# Side-chain swaps in a minibinder against an RsbRD N-terminal domain protein

The binder covers two helices and their connecting loop on an RsbT co-antagonist protein RsbRD N-terminal domain-containing protein from Acidobacteriota. This surface mixes aromatic and aliphatic side chains with charged ones.

Target sequence: MIMAYRFVRLIETHSEGLAKALRKKIENCPKLVDYHNVPAEELTERVYEVYRHLGEWLLGKTEADIEQRYSAIGKKRAQQGVPSCQVTWTICLVKENLWDYLKQESVIERPAEIFGELEVLELLDQFFDRAIYYAAVGHEQARVEMAQVAIHS

The starting binder has 83 residues in three helices: SEFEREKRRAERRARRIAREIAENPNMSIEELERLIAEAEEILDWFIRNFKNLEWRDVRAMKLAAEPLMILQRRLRRARRRQQ

The predicted pose of the binder on its target:
């Protein structure tokens, strides 16, 4: 297990504040107008869960776990009338919200201390790439399913 | 900007070190020590400027960090052979 504890622990320790900050960013983002259709509690809970358990998502969860979670999120956002591009942008904001926090809160004084933190940043990047892809897959599946239901009405 | 020029310079220096590692499998202890010092200098610049970096700059930091790990491993081996 990669033991780059500082970044992961900083995020997990501050997960509630990070989730609230992200909700404000989403609410104030002109690119995300259809997120009005998502209950605020649901949105906050989904973001908080990822931040609170970040180490598990980066180091413990399998590709299949990530697929299951984010395809389900994508399907639900489609059912709530949120376009796929807005789901993608929101996941980008989740990632950028963490980066903004880490830039302001991290203390790294020696070159040798950075190696583990760079590995964590790579894992974060890979995780969010997977999240974006699987959310898009789930969103598309729900659109097809909703079109099939409409045909029978 | 001055920041972007310094960043590009650091990236070019890191890439040159990576090429020297790939092209020169049997560096002397003196050469290894010199390259380690340069790699540490490059990475130190990124650390000092971390608050001004963007997500895309993580790749540049890694370009400096990976050669340093390789050089340190080679230096340890070279020193063992002298003993």
């Amino acid at each position: 297990m990669i033991m780059a504890y500082r970044f992961v622990r900083l995020i997990e320790t501050h997960s509630e504040g990070l989730a609230k900050a992200l909700r404000k960013k989403i609410e104030n983002c002109p690119k995300l107008v259809d997120y009005h259709n998502v209950p605020a509690e649901e949105l906050t809970e989904r973001v908080y869960e990822v931040y609170r358990h970040l180490g598990e998502w980066l180091l413990g969860k399998t590709e299949a776990d990530i697929e299951q979670r984010y395809s389900a999120i994508g399907k639900k956002r489609a059912q709530q009338g949120v376009p796929s591009c807005q789901v993608t942008w929101t996941i980008c904001l989740v990632k950028e919200n963490l980066w903004d926090y880490l830039k302001q809160e991290s203390v790294i004084e020696r070159p040798a201390e950075i190696f583990g933190e760079l590995e964590v940043l790579e894992l974060l990047d890979q995780f969010f790439d997977r999240a974006i892809y699987y959310a898009a897959v789930g969103h598309e599946q729900a659109r097809v399913e909703m079109a099939q239901v409409a045909i029978h009405s | 900007s001055e920041f972007e020029r310094e960043k590009r310079r650091a990236e070019r220096r890191a890439r040159r070190i990576a090429r020297e590692i790939a092209e020169n499998p049997n560096m002397s202890i003196e050469e290894l020590e010199r390259l380690i010092a340069e790699a540490e200098e490059i990475l130190d610049w990124f650390i000092r400027n971390f608050k001004n970096l963007e997500w895309r700059d993580v790749r540049a930091m890694k370009l400096a960090a990976e050669p340093l790990m390789i050089l340190q491993r080679r230096l340890r081996r070279a020193r063992r052979r002298q003993q």

All structures and outcomes here are computed, not measured, and each effect reflects how a structure prediction model rates the interface. Each trial swaps binder residues in the best design so far, called the template.

## Trial 1: Met61Leu

Leucine goes in place of Met61, which rests on target Ile114 and Leu118 from helix 3. By the model, the variant is about as likely to bind, so the template stays. Leucine reaches the same partners, suggesting that either hydrophobic side chain serves.

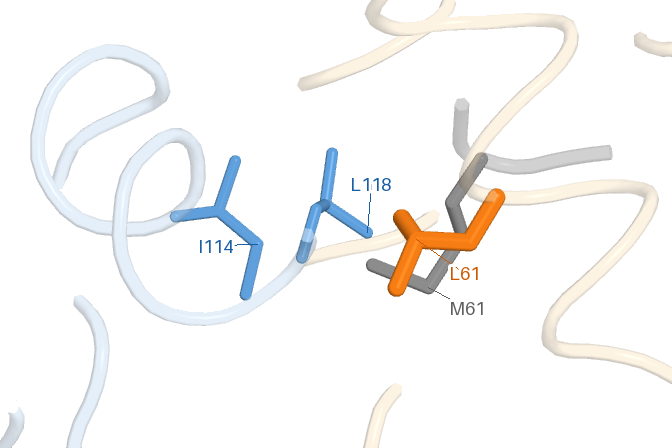
Leucine in place of Met61 near target Ile114 and Leu118, with the old side chain gray, the new one orange and target residues blue. Here and below, any dashes link polar atoms that lie close in one sampled model; a bond that most other predictions lack is treated as absent in the text.

## Trial 2: Leu53Met

This trial puts methionine in place of Leu53, a loop residue whose backbone hydrogen-bonds to target Trp99 and Lys103. The model finds binding more likely, and this becomes the template. The backbone bonds persist. Elsewhere, binder Glu40 and Ile47 gain target Pro111 and Arg110, respectively, while binder Trp55 loses its hydrogen bond to target Asp125. These shifts do not clearly explain the gain.

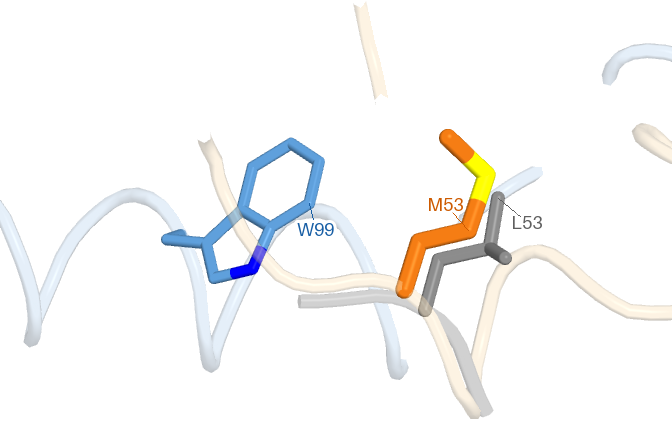
Methionine in place of Leu53, beside target Trp99.

## Trial 3: Glu54Asp

Aspartate stands in place of Glu54, a loop residue that grazes target Trp99 and Lys103. Predicted binding becomes less likely, and the swap is dropped. The shorter acid brushes only Trp99, so it may fall short of the lysine's positive charge.

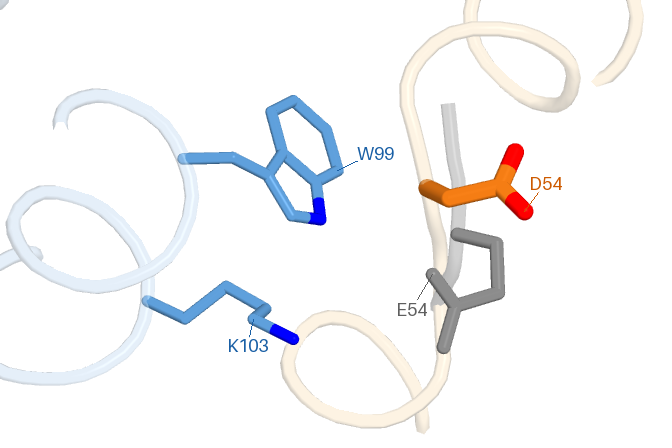
Aspartate in place of Glu54, with target Trp99 and Lys103.

## Trial 4: Asp44Phe, Phe50Tyr, Met61Val

The swaps are phenylalanine in place of Asp44, tyrosine in place of Phe50 and valine in place of Met61. Asp44 skims target Glu109 and Pro111; Phe50 nestles against target Phe7, Trp99, Lys103 and Ser106; Met61 meets target Ile114 and Leu118.

The variant is far less likely to bind, by the model, and is discarded. No reliable pose emerges. Burying tyrosine's hydroxyl could be costly, but the swaps cannot be separated.

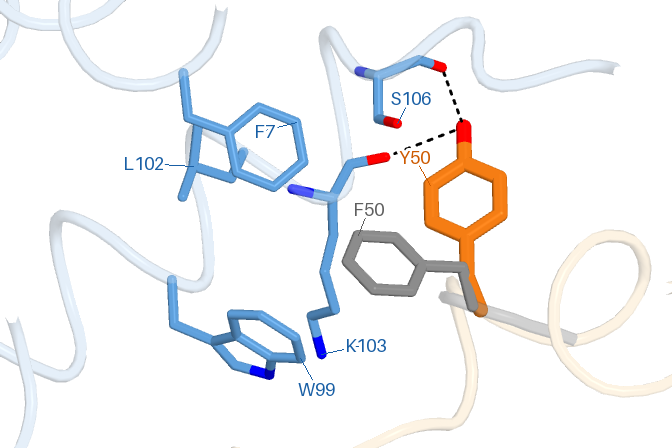
Tyrosine in place of Phe50, among target Phe7, Trp99 and Lys103.

## Trial 5: Ile47Ser

Serine goes in place of Ile47, which leans from helix 2 onto target Ile108, Arg110 and Pro111. The model rates binding less likely, so isoleucine stays. Serine only grazes target Ile108, Pro111 and Ile114, and is probably too small and polar to cover this patch.

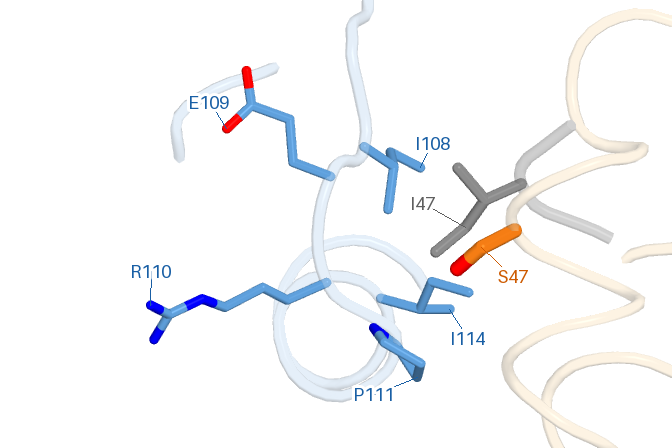
Serine in place of Ile47, facing target Ile108, Arg110 and Pro111.

## Trial 6: Glu40Phe, Phe50Leu, Trp55Phe

This variant has phenylalanine in place of Glu40, leucine in place of Phe50 and phenylalanine in place of Trp55. Glu40 touches target Pro111, Phe50 adjoins target Phe7 and Trp99, and Trp55 spans target Lys95, Trp99, Leu121, Leu124 and Asp125.

Binding is much less likely according to the model, which cannot place the binder with confidence. The template stands. Shrinking both aromatics around target Trp99 is a plausible cause.

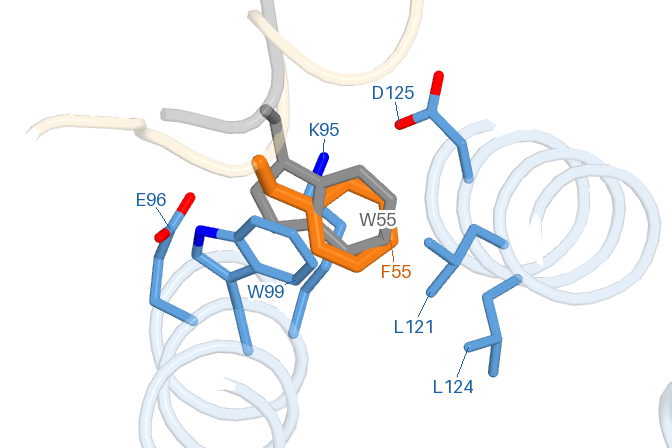
Phenylalanine in place of Trp55, near target Lys95, Trp99 and Leu121.

## Trial 7: Glu40Asp, Lys51Asp, Lys62Glu

Aspartate goes in place of both Glu40 and Lys51, and glutamate in place of Lys62. Glu40 meets target Pro111, Lys51 skims target Lys103 and Gln104, and Lys62 lies on target Leu118 while forming a salt bridge with Glu122.

By the model, this design is far less likely to bind, and it is set aside. Its pose is uncertain, though repulsion between binder Glu62 and target Glu122 may contribute.

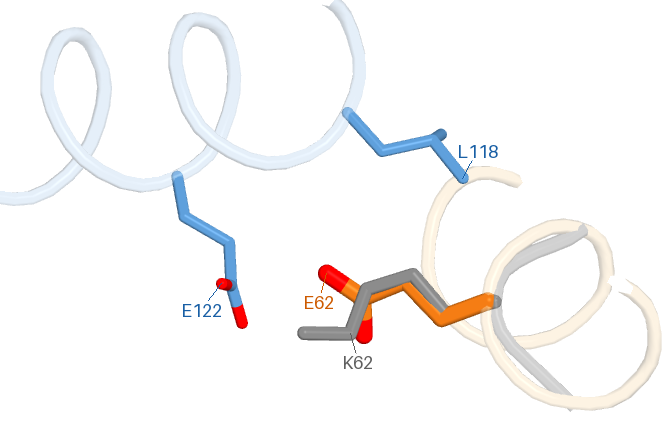
Glutamate in place of Lys62, overlaid on the template's pose beside target Leu118 and Glu122.

## Trial 8: Leu43Thr, Asp44Leu, Leu68Tyr

Here threonine is in place of Leu43, leucine in place of Asp44 and tyrosine in place of Leu68. Leu43 contacts target Pro111, Asp44 skims target Glu109 and Pro111, and Leu68 rests on target Phe115.

The model judges the result far more likely to bind, and it becomes the template. All three new residues meet target Pro111, and Tyr68 also reaches target Ala112. Binder Ile47 trades target Pro111 for Glu109 and Ile114, and binder Phe50 gains target Leu121. Enclosing the nonpolar proline ring may explain the gain, though no single swap can be credited.

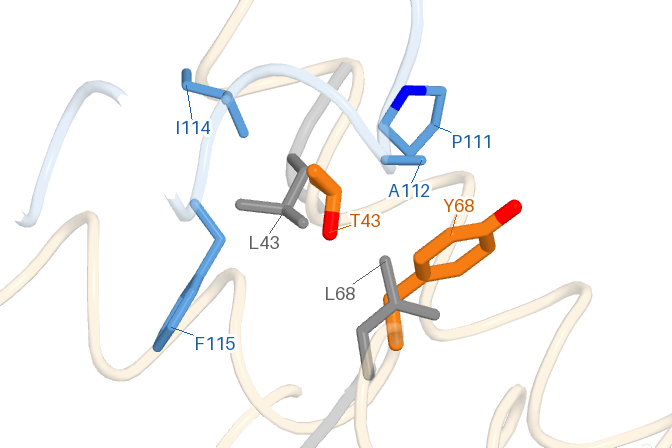
Threonine in place of Leu43 and tyrosine in place of Leu68, with target Pro111, Ala112 and Phe115.

## Trial 9: Glu40Lys, Lys51Glu, Glu54Asp

The swaps are lysine in place of Glu40, glutamate in place of Lys51 and aspartate in place of Glu54. Glu40 touches target Pro111, Lys51 grazes target Lys103, and Glu54 now forms a salt bridge with that lysine.

Modelled binding is far less likely, so none is kept. Lys40 and Glu51 retain the old contacts, but Asp54 lies on target Trp99. Target Lys103 loses both the salt bridge and its bond to the backbone of binder Met53, which probably contributes.

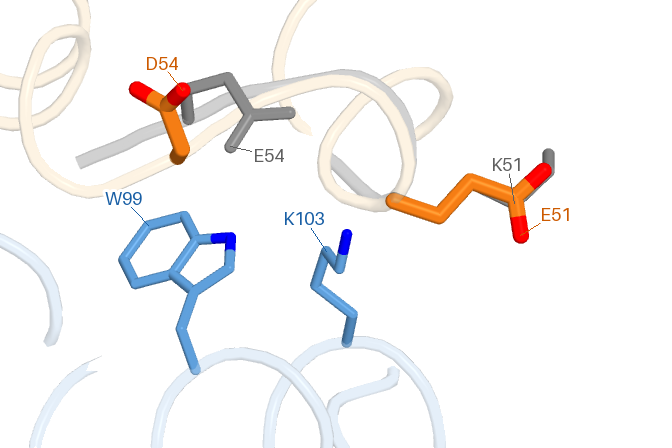
Aspartate in place of Glu54 and glutamate in place of Lys51, near target Trp99 and Lys103.

## Trial 10: Met53Phe, Met61Ala, Glu66Phe

Phenylalanine goes in place of both Met53 and Glu66, and alanine in place of Met61. Met53 bonds through its backbone to target Trp99 and Lys103, Met61 touches target Leu118, and Glu66 touches target Phe115.

The variant is less likely to bind, by the model, and is dropped. Ala61 and Phe66 keep those partners, while Phe53 presses against target Trp99 without the backbone bond to it. That loss, or alanine's thinner packing, may be responsible.

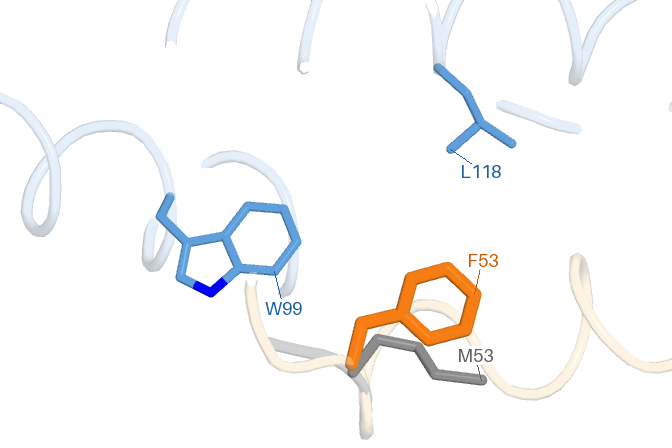
Phenylalanine in place of Met53, with target Trp99 and Leu118.

## Trial 11: Leu44Asn, Phe50Val, Met61Ile

This trial puts asparagine in place of Leu44, valine in place of Phe50 and isoleucine in place of Met61. Leu44 covers target Pro111; Phe50 contacts target Phe7, Trp99, Lys103 and Leu121; Met61 meets target Leu118.

The model finds binding far less likely and gives no dependable pose. The template is unchanged. Reduced hydrophobic bulk at positions 44 and 50 is one possible reason.

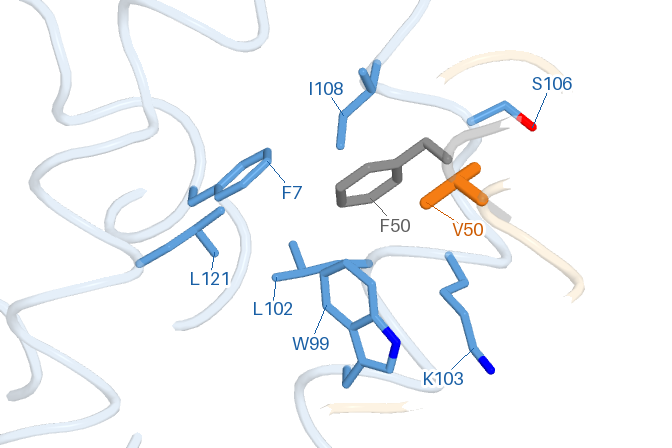
Valine in place of Phe50, among target Phe7, Trp99 and Leu121.

## Trial 12: Glu4Met, Ile17Leu, Gln72Leu

Methionine goes in place of Glu4, and leucine in place of both Ile17 and Gln72. None of the old residues, on helices 1 and 3, touches the target consistently. Predicted binding is about as likely as before, and the template stays. The new residues also lack lasting contacts, which probably explains the indifference.

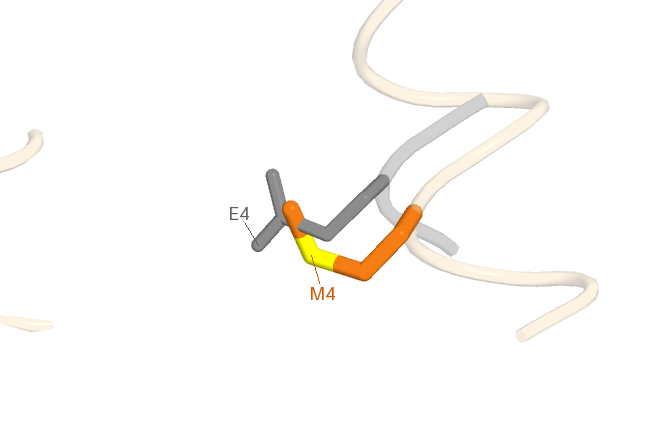
Methionine in place of Glu4, with no target residue close enough to draw.

## Trial 13: Glu2Arg, Glu40Asp, Arg59Pro

The variant carries arginine in place of Glu2, aspartate in place of Glu40 and proline in place of Arg59. Glu2 has no regular target partner, Glu40 rests on target Pro111, and Arg59 brushes target Glu122.

It is much less likely to bind, by the model, and is discarded. Asp40 only grazes Pro111, while contacts at the other two positions are unchanged. Proline lacks a backbone amide hydrogen and may distort helix 3, though the contacts do not establish this.

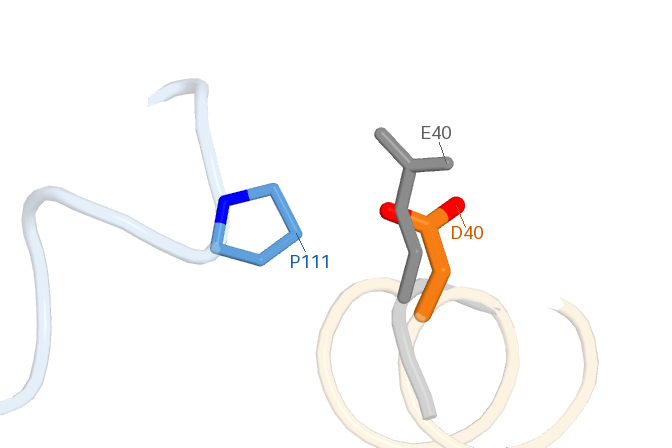
Aspartate in place of Glu40, beside target Pro111.

## Trial 14: Glu40Ile, Leu44Ile, Ala65Tyr

Isoleucine stands in place of both Glu40 and Leu44, and tyrosine in place of Ala65. The first two contact target Pro111, while Ala65 skims target Ile114 and Phe115.

Binding becomes far less likely in the model, with no trustworthy pose, so the template holds. Tyrosine may crowd the interface, and the β-branched isoleucines may suit helix 2 poorly.

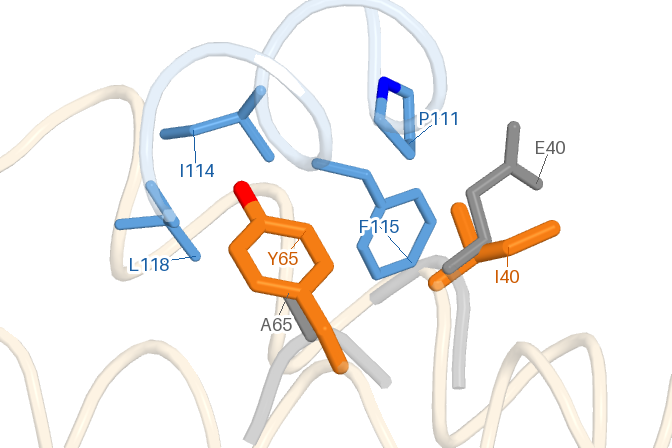
Tyrosine in place of Ala65 and isoleucine in place of Glu40, near target Pro111, Ile114 and Phe115.

## Trial 15: Thr43Leu, Arg59Pro, Lys62Leu

Leucine goes in place of both Thr43 and Lys62, and proline in place of Arg59. Thr43 touches target Pro111, and Arg59 brushes target Glu122. Lys62 runs along target Phe115, Leu118 and Glu119 and pairs with Glu122.

The model makes this variant far less likely to bind, and it is not kept. Leu43 adds target Ile114, but Leu62 cannot form the salt bridge, and binder Tyr68 and Met69 lose target Ala112. Either loss could matter, as could the proline.

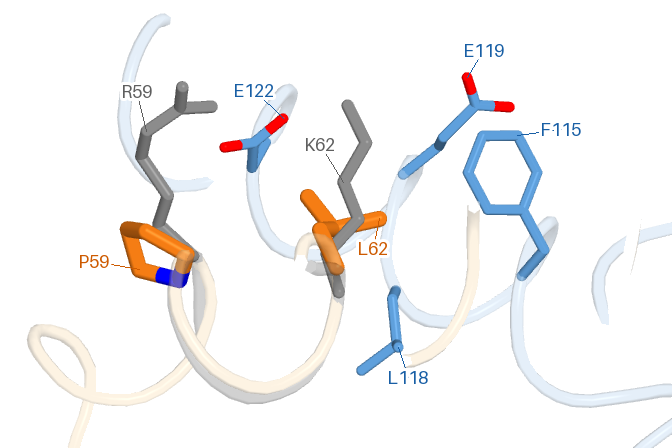
Leucine in place of Lys62 and proline in place of Arg59, with target Phe115, Leu118 and Glu122.

## Trial 16: Trp55Asn

Asparagine goes in place of Trp55, which spreads from helix 3 across target Lys95, Trp99, Leu121, Leu124 and Asp125. By the model, binding is less likely, so tryptophan stays. Asparagine touches target Trp99 and hydrogen-bonds to Asp125, apparently too little to replace the broad ring.

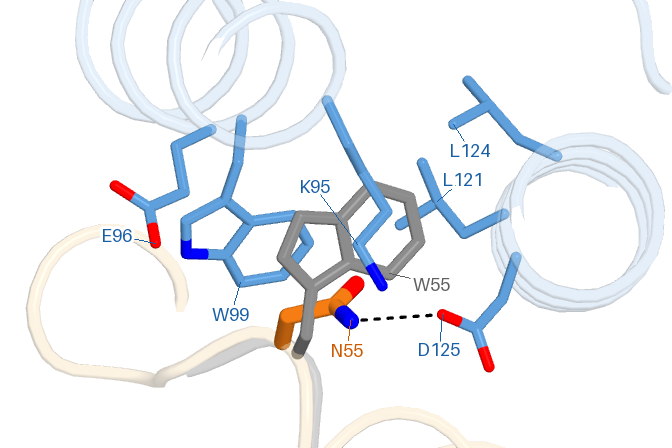
Asparagine in place of Trp55, near target Trp99, Leu121 and Asp125.

## Trial 17: Met53Lys

This trial puts lysine in place of Met53, whose backbone bonds to target Trp99 and Lys103. The design is far less likely to bind, by the model, and methionine stays. Both bonds survive, so the contacts do not explain the drop. A positive charge near target Lys103 may be unfavorable.

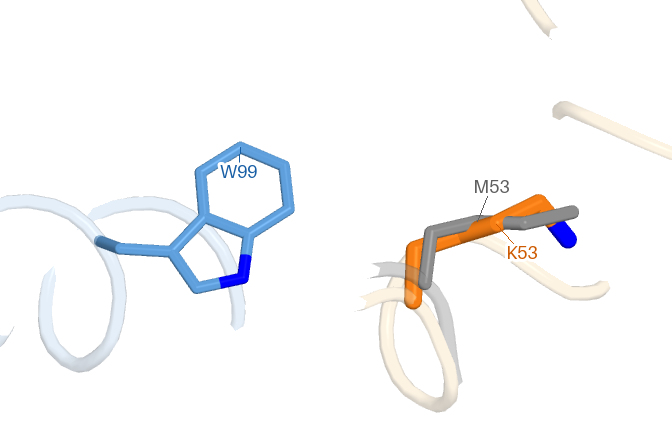
Lysine in place of Met53, beside target Trp99.

## What this target wants from a binder

The best design is the trial 8 template, far more likely to bind than the start, by the model. It has threonine in place of Leu43, leucine in place of Asp44, methionine in place of Leu53 and tyrosine in place of Leu68.

Final sequence: SEFEREKRRAERRARRIAREIAENPNMSIEELERLIAEAEEITLWFIRNFKNMEWRDVRAMKLAAEPYMILQRRLRRARRRQQ

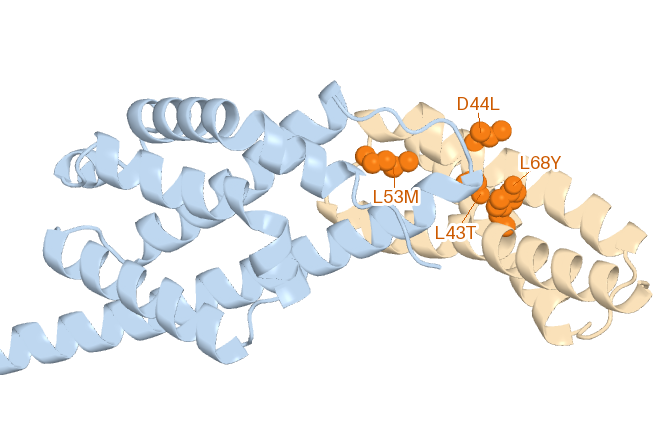
The final complex, with the target pale blue, the binder pale orange and side chains that differ from the start as orange spheres.

The predictions favor covering two patches. Around target Trp99, they favor large aromatics at binder Phe50 and Trp55, although only Trp55 is tested alone. Around target Pro111, they favor binder Thr43, Leu44 and Tyr68 as a set, with hydrophobic Ile47 against the adjoining target loop.

In the binder's loop, the model prefers methionine at 53 and glutamate at 54, within reach of target Lys103. On helix 3, it accepts methionine or leucine at 61 and appears to favor lysine at 62, opposite target Glu122.

Single swaps argue against small polar residues at 47 or 55, lysine at 53 and aspartate at 54. With less certainty, combined swaps argue against replacing Phe50 or Lys62, putting proline at 59 and adding bulk at 65.